Interviewer: The target is glucosamine 6-phosphate N-acetyltransferase from Saccharomyces cerevisiae: SLPDGFYIRRMEEGDLEQVTETLKVLTTVGTITPESFSKLIKYWNEATVWNDNEDKKIMQYNPMVIVDKRTETVAATGNIIIERKIIHELGLCGHIEDIAVNSKYQGQGLGKLLIDQLVTIGFDYGCYKIILDCDEKNVKFYEKCGFSNAGVEMQIRK

The starting nanobody, numbered sequentially along its chain, is: EVQLVESGGGVVQPGGSLRLSCAASGFKINDVDMYWYRQAAGIERELIAYILINGLKEYVDSVKGRFTISRDNSENTMYLQMNSLRAEDTGLYYCARYDPLRGRKSGEGLIPDHWGQGTLVTVSS

Here is the predicted structure of the unmutated complex.
């Protein structure tokens, strides 16, 4: 559960500046215009995963931010993406991506809290598992979040 | 027209329980983020619990473990089960909604777009 003074919500168009600044701790973000960010948010907000239960809407993209209530500063950002698969009887798999904690807020346990919240979203949607990839240096961190090492990531880059 | 109507408030002794209801009309309750706020006399409203469109639930520390938020989509109603009530829980309880898919402008705090009228909870011995 989040400490007092913070809340969690879905990422919105107005978060462009703060989210891109926060994500720089991970990798290259580049230049993103307000117009192109708005298109991304609209795309994410319209994407759902098929579900026969009309009372349980499943969002394919779940970009979440933890916000400092006092300053309305984005303290952490992360995404869980929900994939419908053939295996596990048309099962759902959650993919956690792009976890970053704003440098001003590091060392307060917000990273683990965000991961815990994304895992909750995935399991509430009915995912049979939730996966992520990480550098070897972060394995111990994710083990503290309840993950176990299930193998290695393979990539080809352009 | 979007409407939110709270009910279930009342007078209860410390240690007692109450269940608040927030009946919604004009929208589906599972399409938006839903919030419970409370307001004690002379104090600003405080967010105490919420359930997001994706089902994530959160509570402030002072009610965690004692209050449970839930929703019943078939009744289009949100609930707040309040157990182990304390004198400090006395106040006017509001439900509120926020459509996270329409967003808000940068720099604006979390501002619900609709509020109920409130239901009074009094915890006294």
């Amino acid at each position: 559960s989040l400490p007092d003074g913070f809340y969690i919500r879905r990422m919105e168009e107005g978060d462009l500046e703060q989210v891109t600044e926060t994500l720089k701790v991970l990798t290259t973000v580049g230049t993103i215009t307000p117009e192109s960010f708005s298109k991304l948010i609209k795309y994410w907000n319209e994407a759902t995963v098929w579900n026969d239960n009309e009372d349980k809407k499943i969002m394919q993209y779940n970009p979440m931010v933890i916000v400092d209530k006092r300053t309305e500063t984005v303290a952490a950002t992360g995404n869980i993406i929900i994939e419908r698969k053939i295996i596990h009887e048309l099962g759902l798999c959650g993919h956690i991506e792009d976890i970053a904690v704003n440098s001003k807020y590091q060392g307060q346990g917000l990273g683990k809290l965000l991961i815990d919240q994304l895992v909750t979203i995935g399991f509430d949607y009915g995912c049979y598992k939730i996966i992520l990839d990480c550098d070897e240096k972060n394995v111990k961190f994710y083990e503290k979040c309840g993950f176990s090492n299930a193998g290695v990531e393979m990539q080809i880059r352009k | 027209e979007v409407q939110l109507v709270e009910s279930g408030g009342g007078v209860v002794q410390p240690g007692g329980s109450l269940r608040l209801s927030c009946a919604a009309s004009g929208f589906k309750i599972n399409d938006v983020d839903m919030y419970w706020y409370r307001q004690a006399a002379g104090i600003e409203r405080e967010l105490i619990a919420y359930i997001l469109i994706n089902g994530l639930k959160e509570y402030v520390d002072s009610v965690k473990g004692r209050f449970t938020i839930s929703r019943d989509n078939s009744e289009n109603t949100m609930y707040l089960q309040m157990n182990s009530l304390r004198a400090e829980d006395t106040g006017l309880y509001y439900c509120a909604r926020y459509d996270p898919l329409r967003g808000r402008k940068s720099g604006e705090g979390l501002i619900p777009d609709h509020w109920g009228q409130g239901t009074l909870v009094t915890v006294s011995s």

Designer: All structures and binding effects here are computed predictions, not laboratory measurements.

Interviewer: What is the net effect on binding of the nanobody mutation Leu56→His?

Designer: A predicted loss, so leucine stays. In CDR2, it nestles among the target's Ile8, Gln117, Thr120 and Ile121, while histidine keeps only Gln117. A polar ring probably fits this largely nonpolar patch less well.

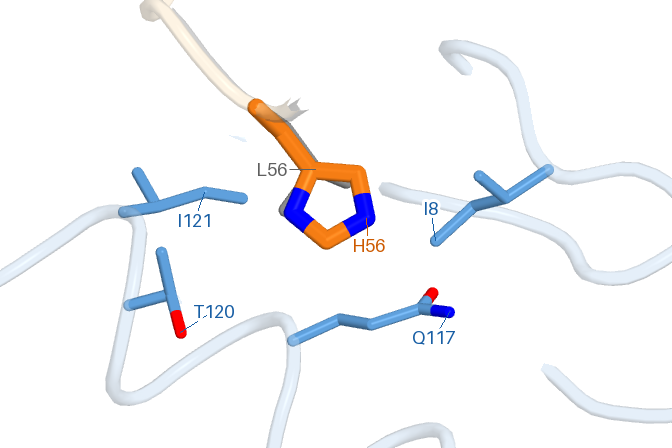
Leu56→His is shown with the old side chain gray, the new one orange, and target Ile8, Gln117, Thr120 and Ile121 blue. In every panel, a dashed line is a polar contact in that particular model; some don't hold up in repeat predictions, and the text doesn't count them.

Interviewer: Can you tell me whether Gly55→Asn/Glu58→Gln damages the interface?

Designer: No, it is predicted to benefit binding, and this variant becomes the parent sequence. In CDR2, Asn55 hydrogen-bonds to target Asp124, which glycine hardly reaches. Gln58 keeps the bond to target Gln117 and trades Ser1 and Leu2 for contact with Ile8. Either mutation could account for the gain.

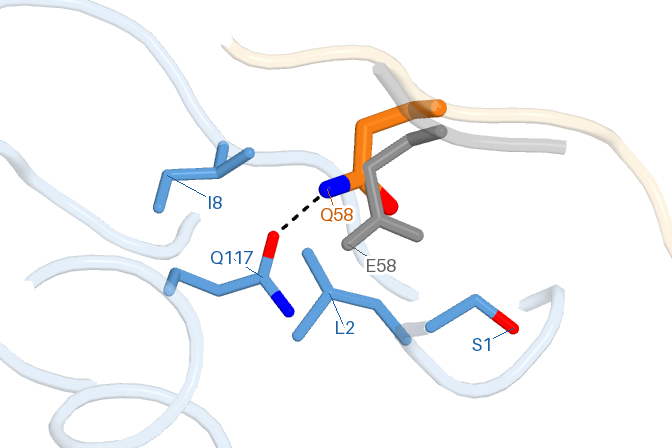
Glu58→Gln is shown with target Ser1, Leu2, Ile8 and Gln117.

Interviewer: Is the Asn55→Gly/Ile111→Val variant worse at binding than the parent sequence?

Designer: Probably, by the prediction, so it is set aside. Glycine gives up the hydrogen bond to target Asp124, while neither residue at CDR3 position 111 makes steady target contact. That points to position 55, though an indirect effect of valine remains possible.

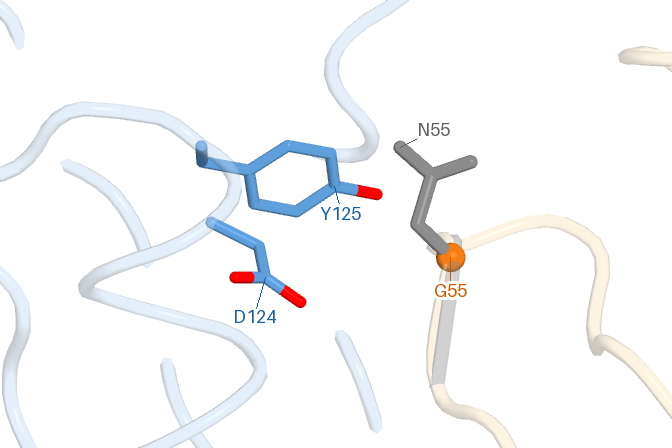
Asn55→Gly appears beside target Asp124 and Tyr125.

Interviewer: What is the net effect of Glu108→Arg?

Designer: A predicted gain in binding, which carries forward. Direct contacts don't explain it, since both versions of this CDR3 residue only graze target Glu72. Removing a negative charge near that acidic side chain may help.

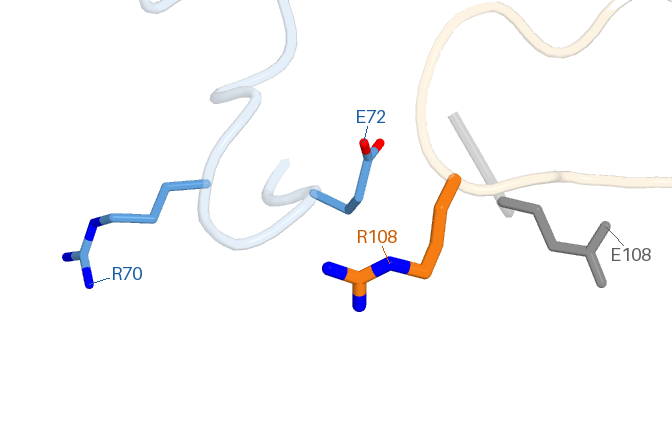
Glu108→Arg is drawn with target Arg70 and Glu72.

Interviewer: Does Leu52→Ser damage the interface?

Designer: Yes, predicted binding suffers badly, and Leu52 stays. This CDR2 leucine only brushes the target's Ile8, Arg9 and Met64, yet with serine the nanobody cannot be placed reliably on the target. Perhaps leucine's bulk supports the loop's shape.

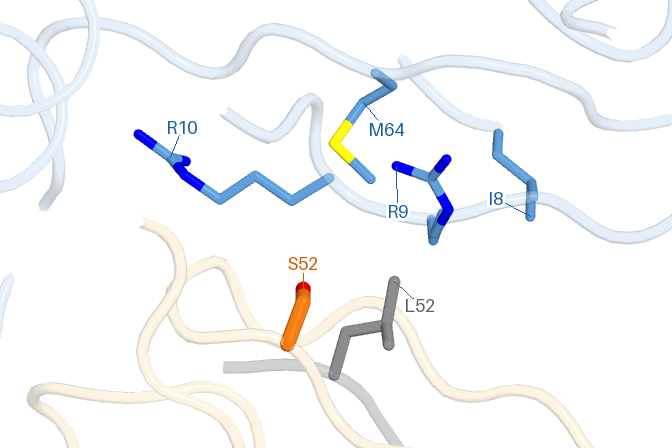
Leu52→Ser is shown with target Ile8, Arg9, Arg10 and Met64.

Interviewer: Does the Tyr50→Ser variant bind less well than the parent sequence?

Designer: Yes, it is predicted to be worse, so tyrosine remains. Tyr50 in CDR2 hydrogen-bonds to the backbone of target Ile8, whereas serine makes no lasting contact. Serine also has a hydroxyl, but presumably lacks the reach.

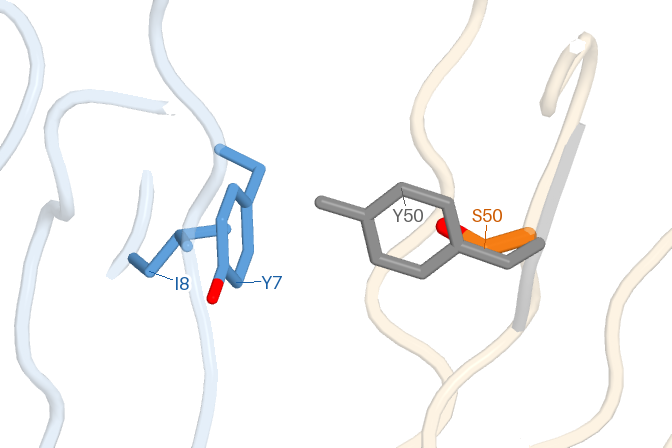
Tyr50→Ser appears beside target Tyr7 and Ile8.

Interviewer: What does Ser106→Thr do to binding overall?

Designer: No net effect is predicted, and serine stays. This CDR3 position loosens its contact with target Gly14, while the backbones of binder Lys105 and Gly107 gain hydrogen bonds to target Gly14 and Arg9. The changes may offset each other.

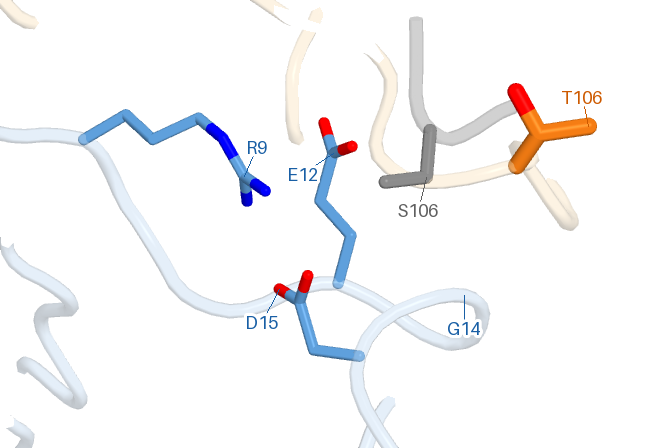
Ser106→Thr is drawn with target Arg9, Glu12, Gly14 and Asp15.

Interviewer: Would Leu101→Asn/Lys105→Arg harm the interface?

Designer: Yes, binding is expected to suffer, so neither CDR3 mutation is kept. Leu101 lies against the target's Arg10, Asn45 and Met59, but asparagine holds only Asn45. Arg105 forms salt bridges with target Glu12, Asp15 and Glu72, where lysine has no steady contact. New charge pairs evidently don't guarantee a gain, though the mutations' effects aren't separated here.

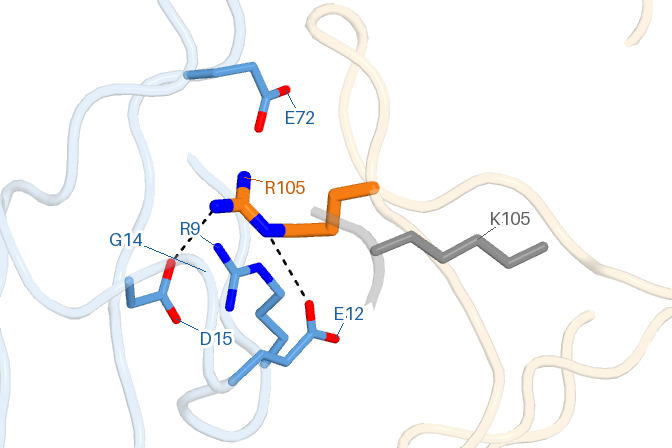
Lys105→Arg is shown with target Arg9, Glu12, Asp15 and Glu72, the old binder overlaid on the new pose.

Interviewer: Is the Asn30→Leu variant a poorer binder than the parent sequence?

Designer: No, it is predicted to be better, and it becomes the parent sequence. Asn30 in CDR1 hydrogen-bonds to the backbone of target Asp55. Leucine instead rests against Asp55 and Lys57. Even charged residues offer nonpolar carbon surface, and covering it may be worth more than a hydrogen bond that water can also supply.

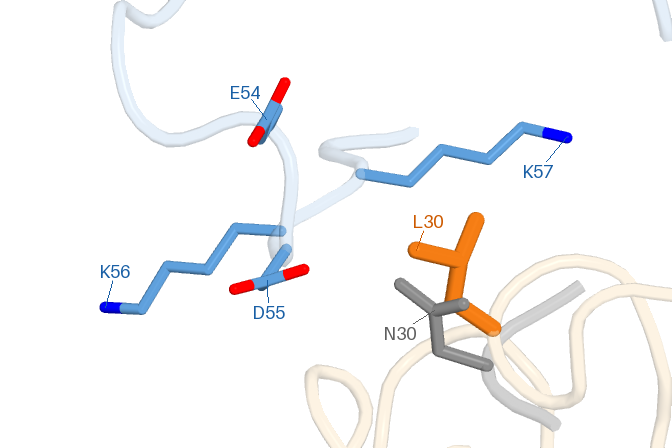
Asn30→Leu appears with target Glu54, Asp55, Lys56 and Lys57.

Interviewer: What is the net effect of Gln58→Tyr?

Designer: A loss in predicted binding, so glutamine stays. In the current parent sequence, it touches target Ile8 and hydrogen-bonds to Gln117 and the Leu2 backbone. Tyrosine exchanges these for a bond to target Lys69. The slimmer, flexible amide seems better matched to this spot.

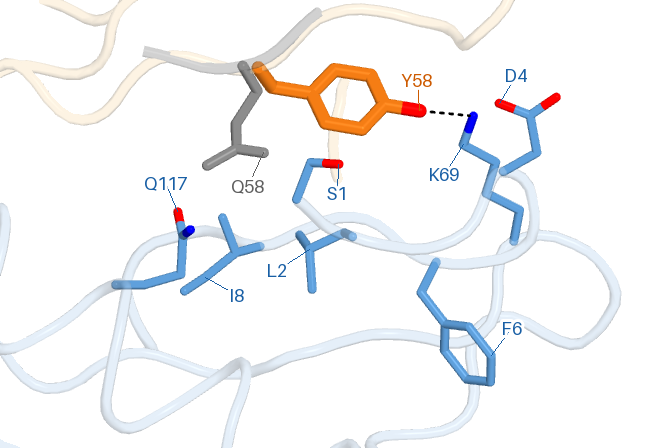
Gln58→Tyr is drawn with target Leu2, Ile8, Lys69 and Gln117.

Interviewer: Can you tell me whether Leu101→Gly/Arg104→Pro damages the interface?

Designer: Yes, modelled binding suffers greatly, and the variant is dropped. Glycine loses leucine's hold on target Arg10 and Met59 and scarcely meets Asn45. Pro104 settles against target Glu13, which arginine only skims. Lost packing is a plausible cause, but both mutations could also reshape CDR3.

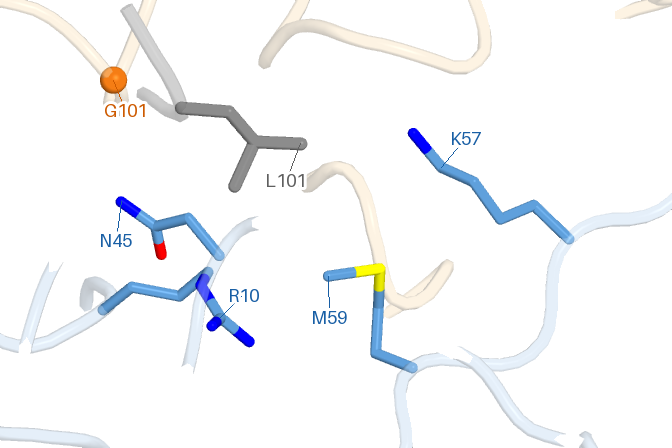
Leu101→Gly is shown with target Arg10, Asn45, Lys57 and Met59.

Interviewer: Is the Asp31→Glu variant worse than the parent sequence?

Designer: Yes, its predicted binding is worse, so aspartate remains. Asp31 in CDR1 forms a salt bridge with target Lys57, which glutamate hardly contacts. Binder Leu30 loses that lysine too. With the charge unchanged, the extra length probably spoils the geometry.

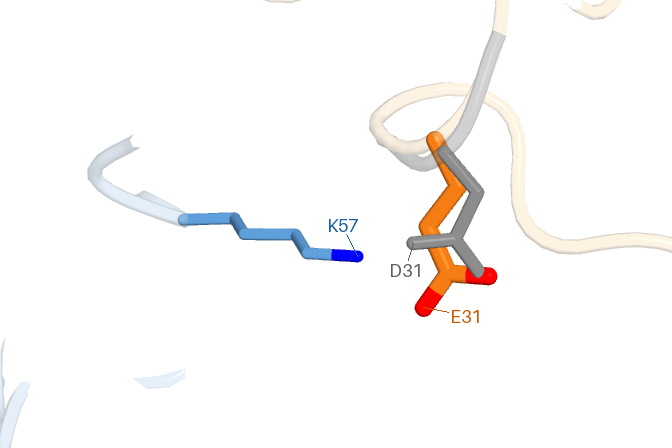
Asp31→Glu appears beside target Lys57.

Interviewer: What is the net effect of Leu101→Asn alone?

Designer: A predicted loss, and leucine stays. Asparagine hydrogen-bonds to target Asn45 but gives up leucine's packing across Arg10, Asn45 and Met59. With the mutation now isolated, the case for a nonpolar side chain here is stronger.

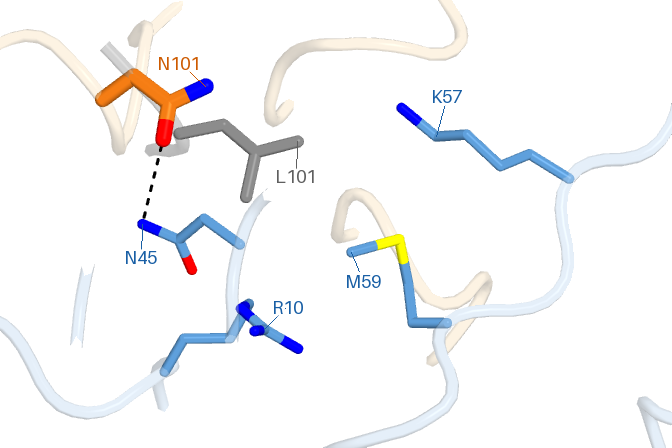
Leu101→Asn is drawn with target Arg10, Asn45, Lys57 and Met59.

Interviewer: Does Arg104→Pro/Arg108→Gly hurt the interface?

Designer: No, binding is expected to hold, though the parent sequence stays. The arginines only skim target Glu13 and Glu72. Pro104 brushes target Glu12, and the Gly108 backbone bonds to target Arg9 and Glu12. Neither arginine appears essential, which suggests Leu101→Gly drives the large loss when paired with Pro104.

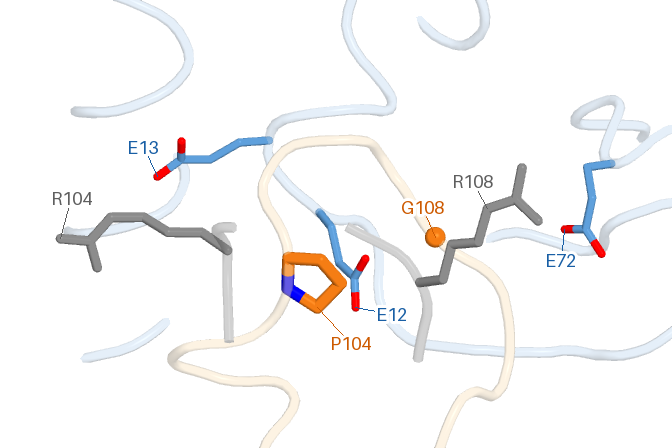
Arg104→Pro/Arg108→Gly is shown with target Glu12, Glu13 and Glu72.

Interviewer: Does the Leu56→Phe variant bind worse than the parent sequence?

Designer: Yes, by the prediction, so leucine is kept. Phenylalanine retains the target's Ile8, Gln117 and Ile121 and swaps Thr120 for Met64, but binder Leu30 and Asn54 lose packing. The larger ring may shift the nanobody. Together with histidine, it suggests that shape matters here as well as hydrophobicity.

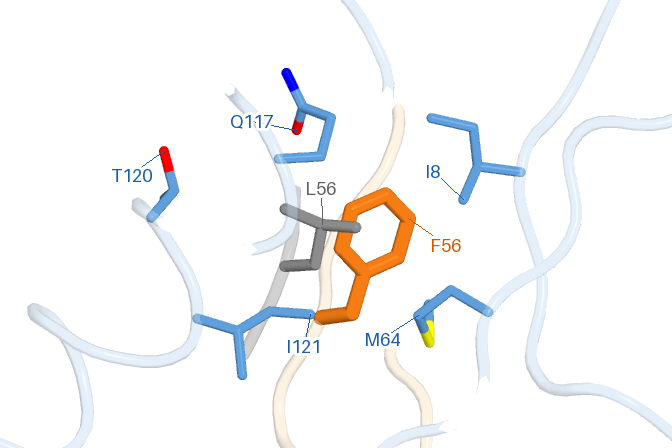
Leu56→Phe appears with target Ile8, Met64, Gln117, Thr120 and Ile121.

Interviewer: What does Leu30→Gln do on balance?

Designer: It lowers predicted binding, so Leu30 stays. Glutamine still touches target Asp55 and adds hydrogen bonds to the backbones of Glu54 and Lys56, but loses Lys57. As with asparagine, polar bonds seem a poor substitute for leucine's packing.

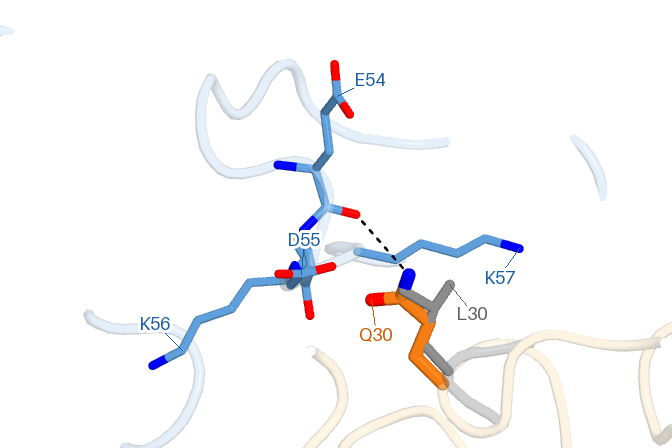
Leu30→Gln is drawn with target Glu54, Asp55, Lys56 and Lys57.

Interviewer: Would Tyr98→Arg damage the interface?

Designer: No, predicted binding holds, and without a gain tyrosine stays. Tyr98 in CDR3 leans on target Glu12 and hydrogen-bonds to it, while arginine makes a salt bridge. Either way of engaging that carboxylate appears to serve.

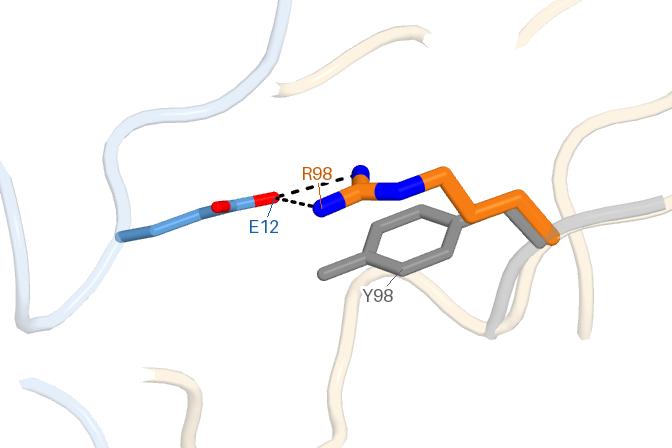
Tyr98→Arg is shown beside target Glu12.

Interviewer: Is the Gln58→His/Gly109→Tyr variant worse than the parent sequence?

Designer: Yes, its computed binding is far worse, and it is discarded. His58 touches target Leu2 but loses Ile8 and glutamine's hydrogen bonds. In CDR3, Gly109 only grazes target Arg9, whereas Tyr109 lies against target Tyr7 and bonds through its backbone to Tyr7 and Glu72. Binder Leu110 loses its own contact with Tyr7, perhaps crowded out. Neither mutation can be blamed alone.

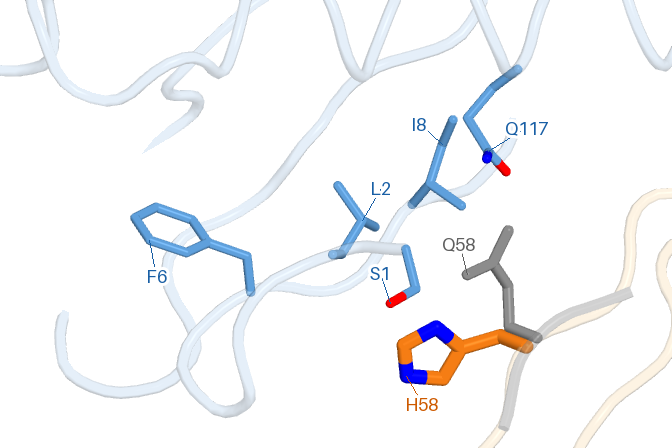
Gln58→His appears with target Ser1, Leu2, Phe6, Ile8 and Gln117.

Interviewer: Which design comes out best overall?

Designer: The one carrying Asn30→Leu/Gly55→Asn/Glu58→Gln/Glu108→Arg. It is predicted to bind far better than the start, with a confidently modelled interface: EVQLVESGGGVVQPGGSLRLSCAASGFKILDVDMYWYRQAAGIERELIAYILINNLKQYVDSVKGRFTISRDNSENTMYLQMNSLRAEDTGLYYCARYDPLRGRKSGRGLIPDHWGQGTLVTVSS

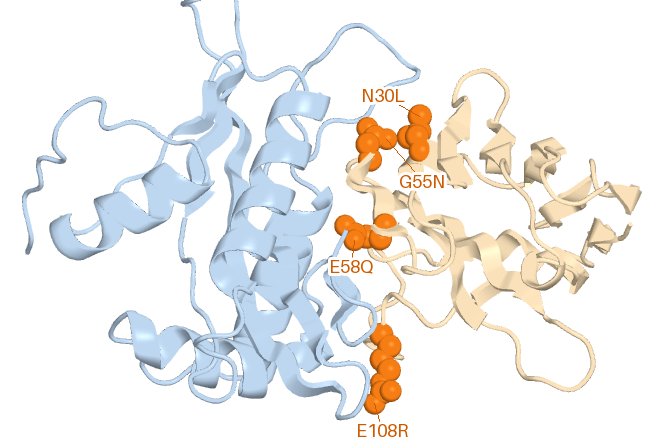
The whole final complex is shown with the target pale blue, the binder pale orange and the mutated side chains as orange spheres.

Interviewer: What does this target want from a binder?

Designer: The predictions favor leucine at binder position 30 against target Asp55 and Lys57, at 56 among target Ile8, Gln117, Thr120 and Ile121, and at 101 across target Arg10, Asn45 and Met59. They also favor keeping the binder's Leu52, despite its light contact.

Polar groups appear to need a particular reach: binder Asp31 to target Lys57, and binder Tyr50 to the target's Ile8 backbone. Asn55 and Gln58 are favored as a pair, bonding to target Asp124 and Gln117. Binder position 98 accepts tyrosine or arginine opposite target Glu12, and 108 does better with arginine than glutamate.

The predictions argue against polar amides at binder positions 30 and 101, serine at 50 or 52, rings at 56 or 58, and a longer acid at 31. They generally favor preserving close nonpolar packing over trading it for extra hydrogen bonds or salt bridges.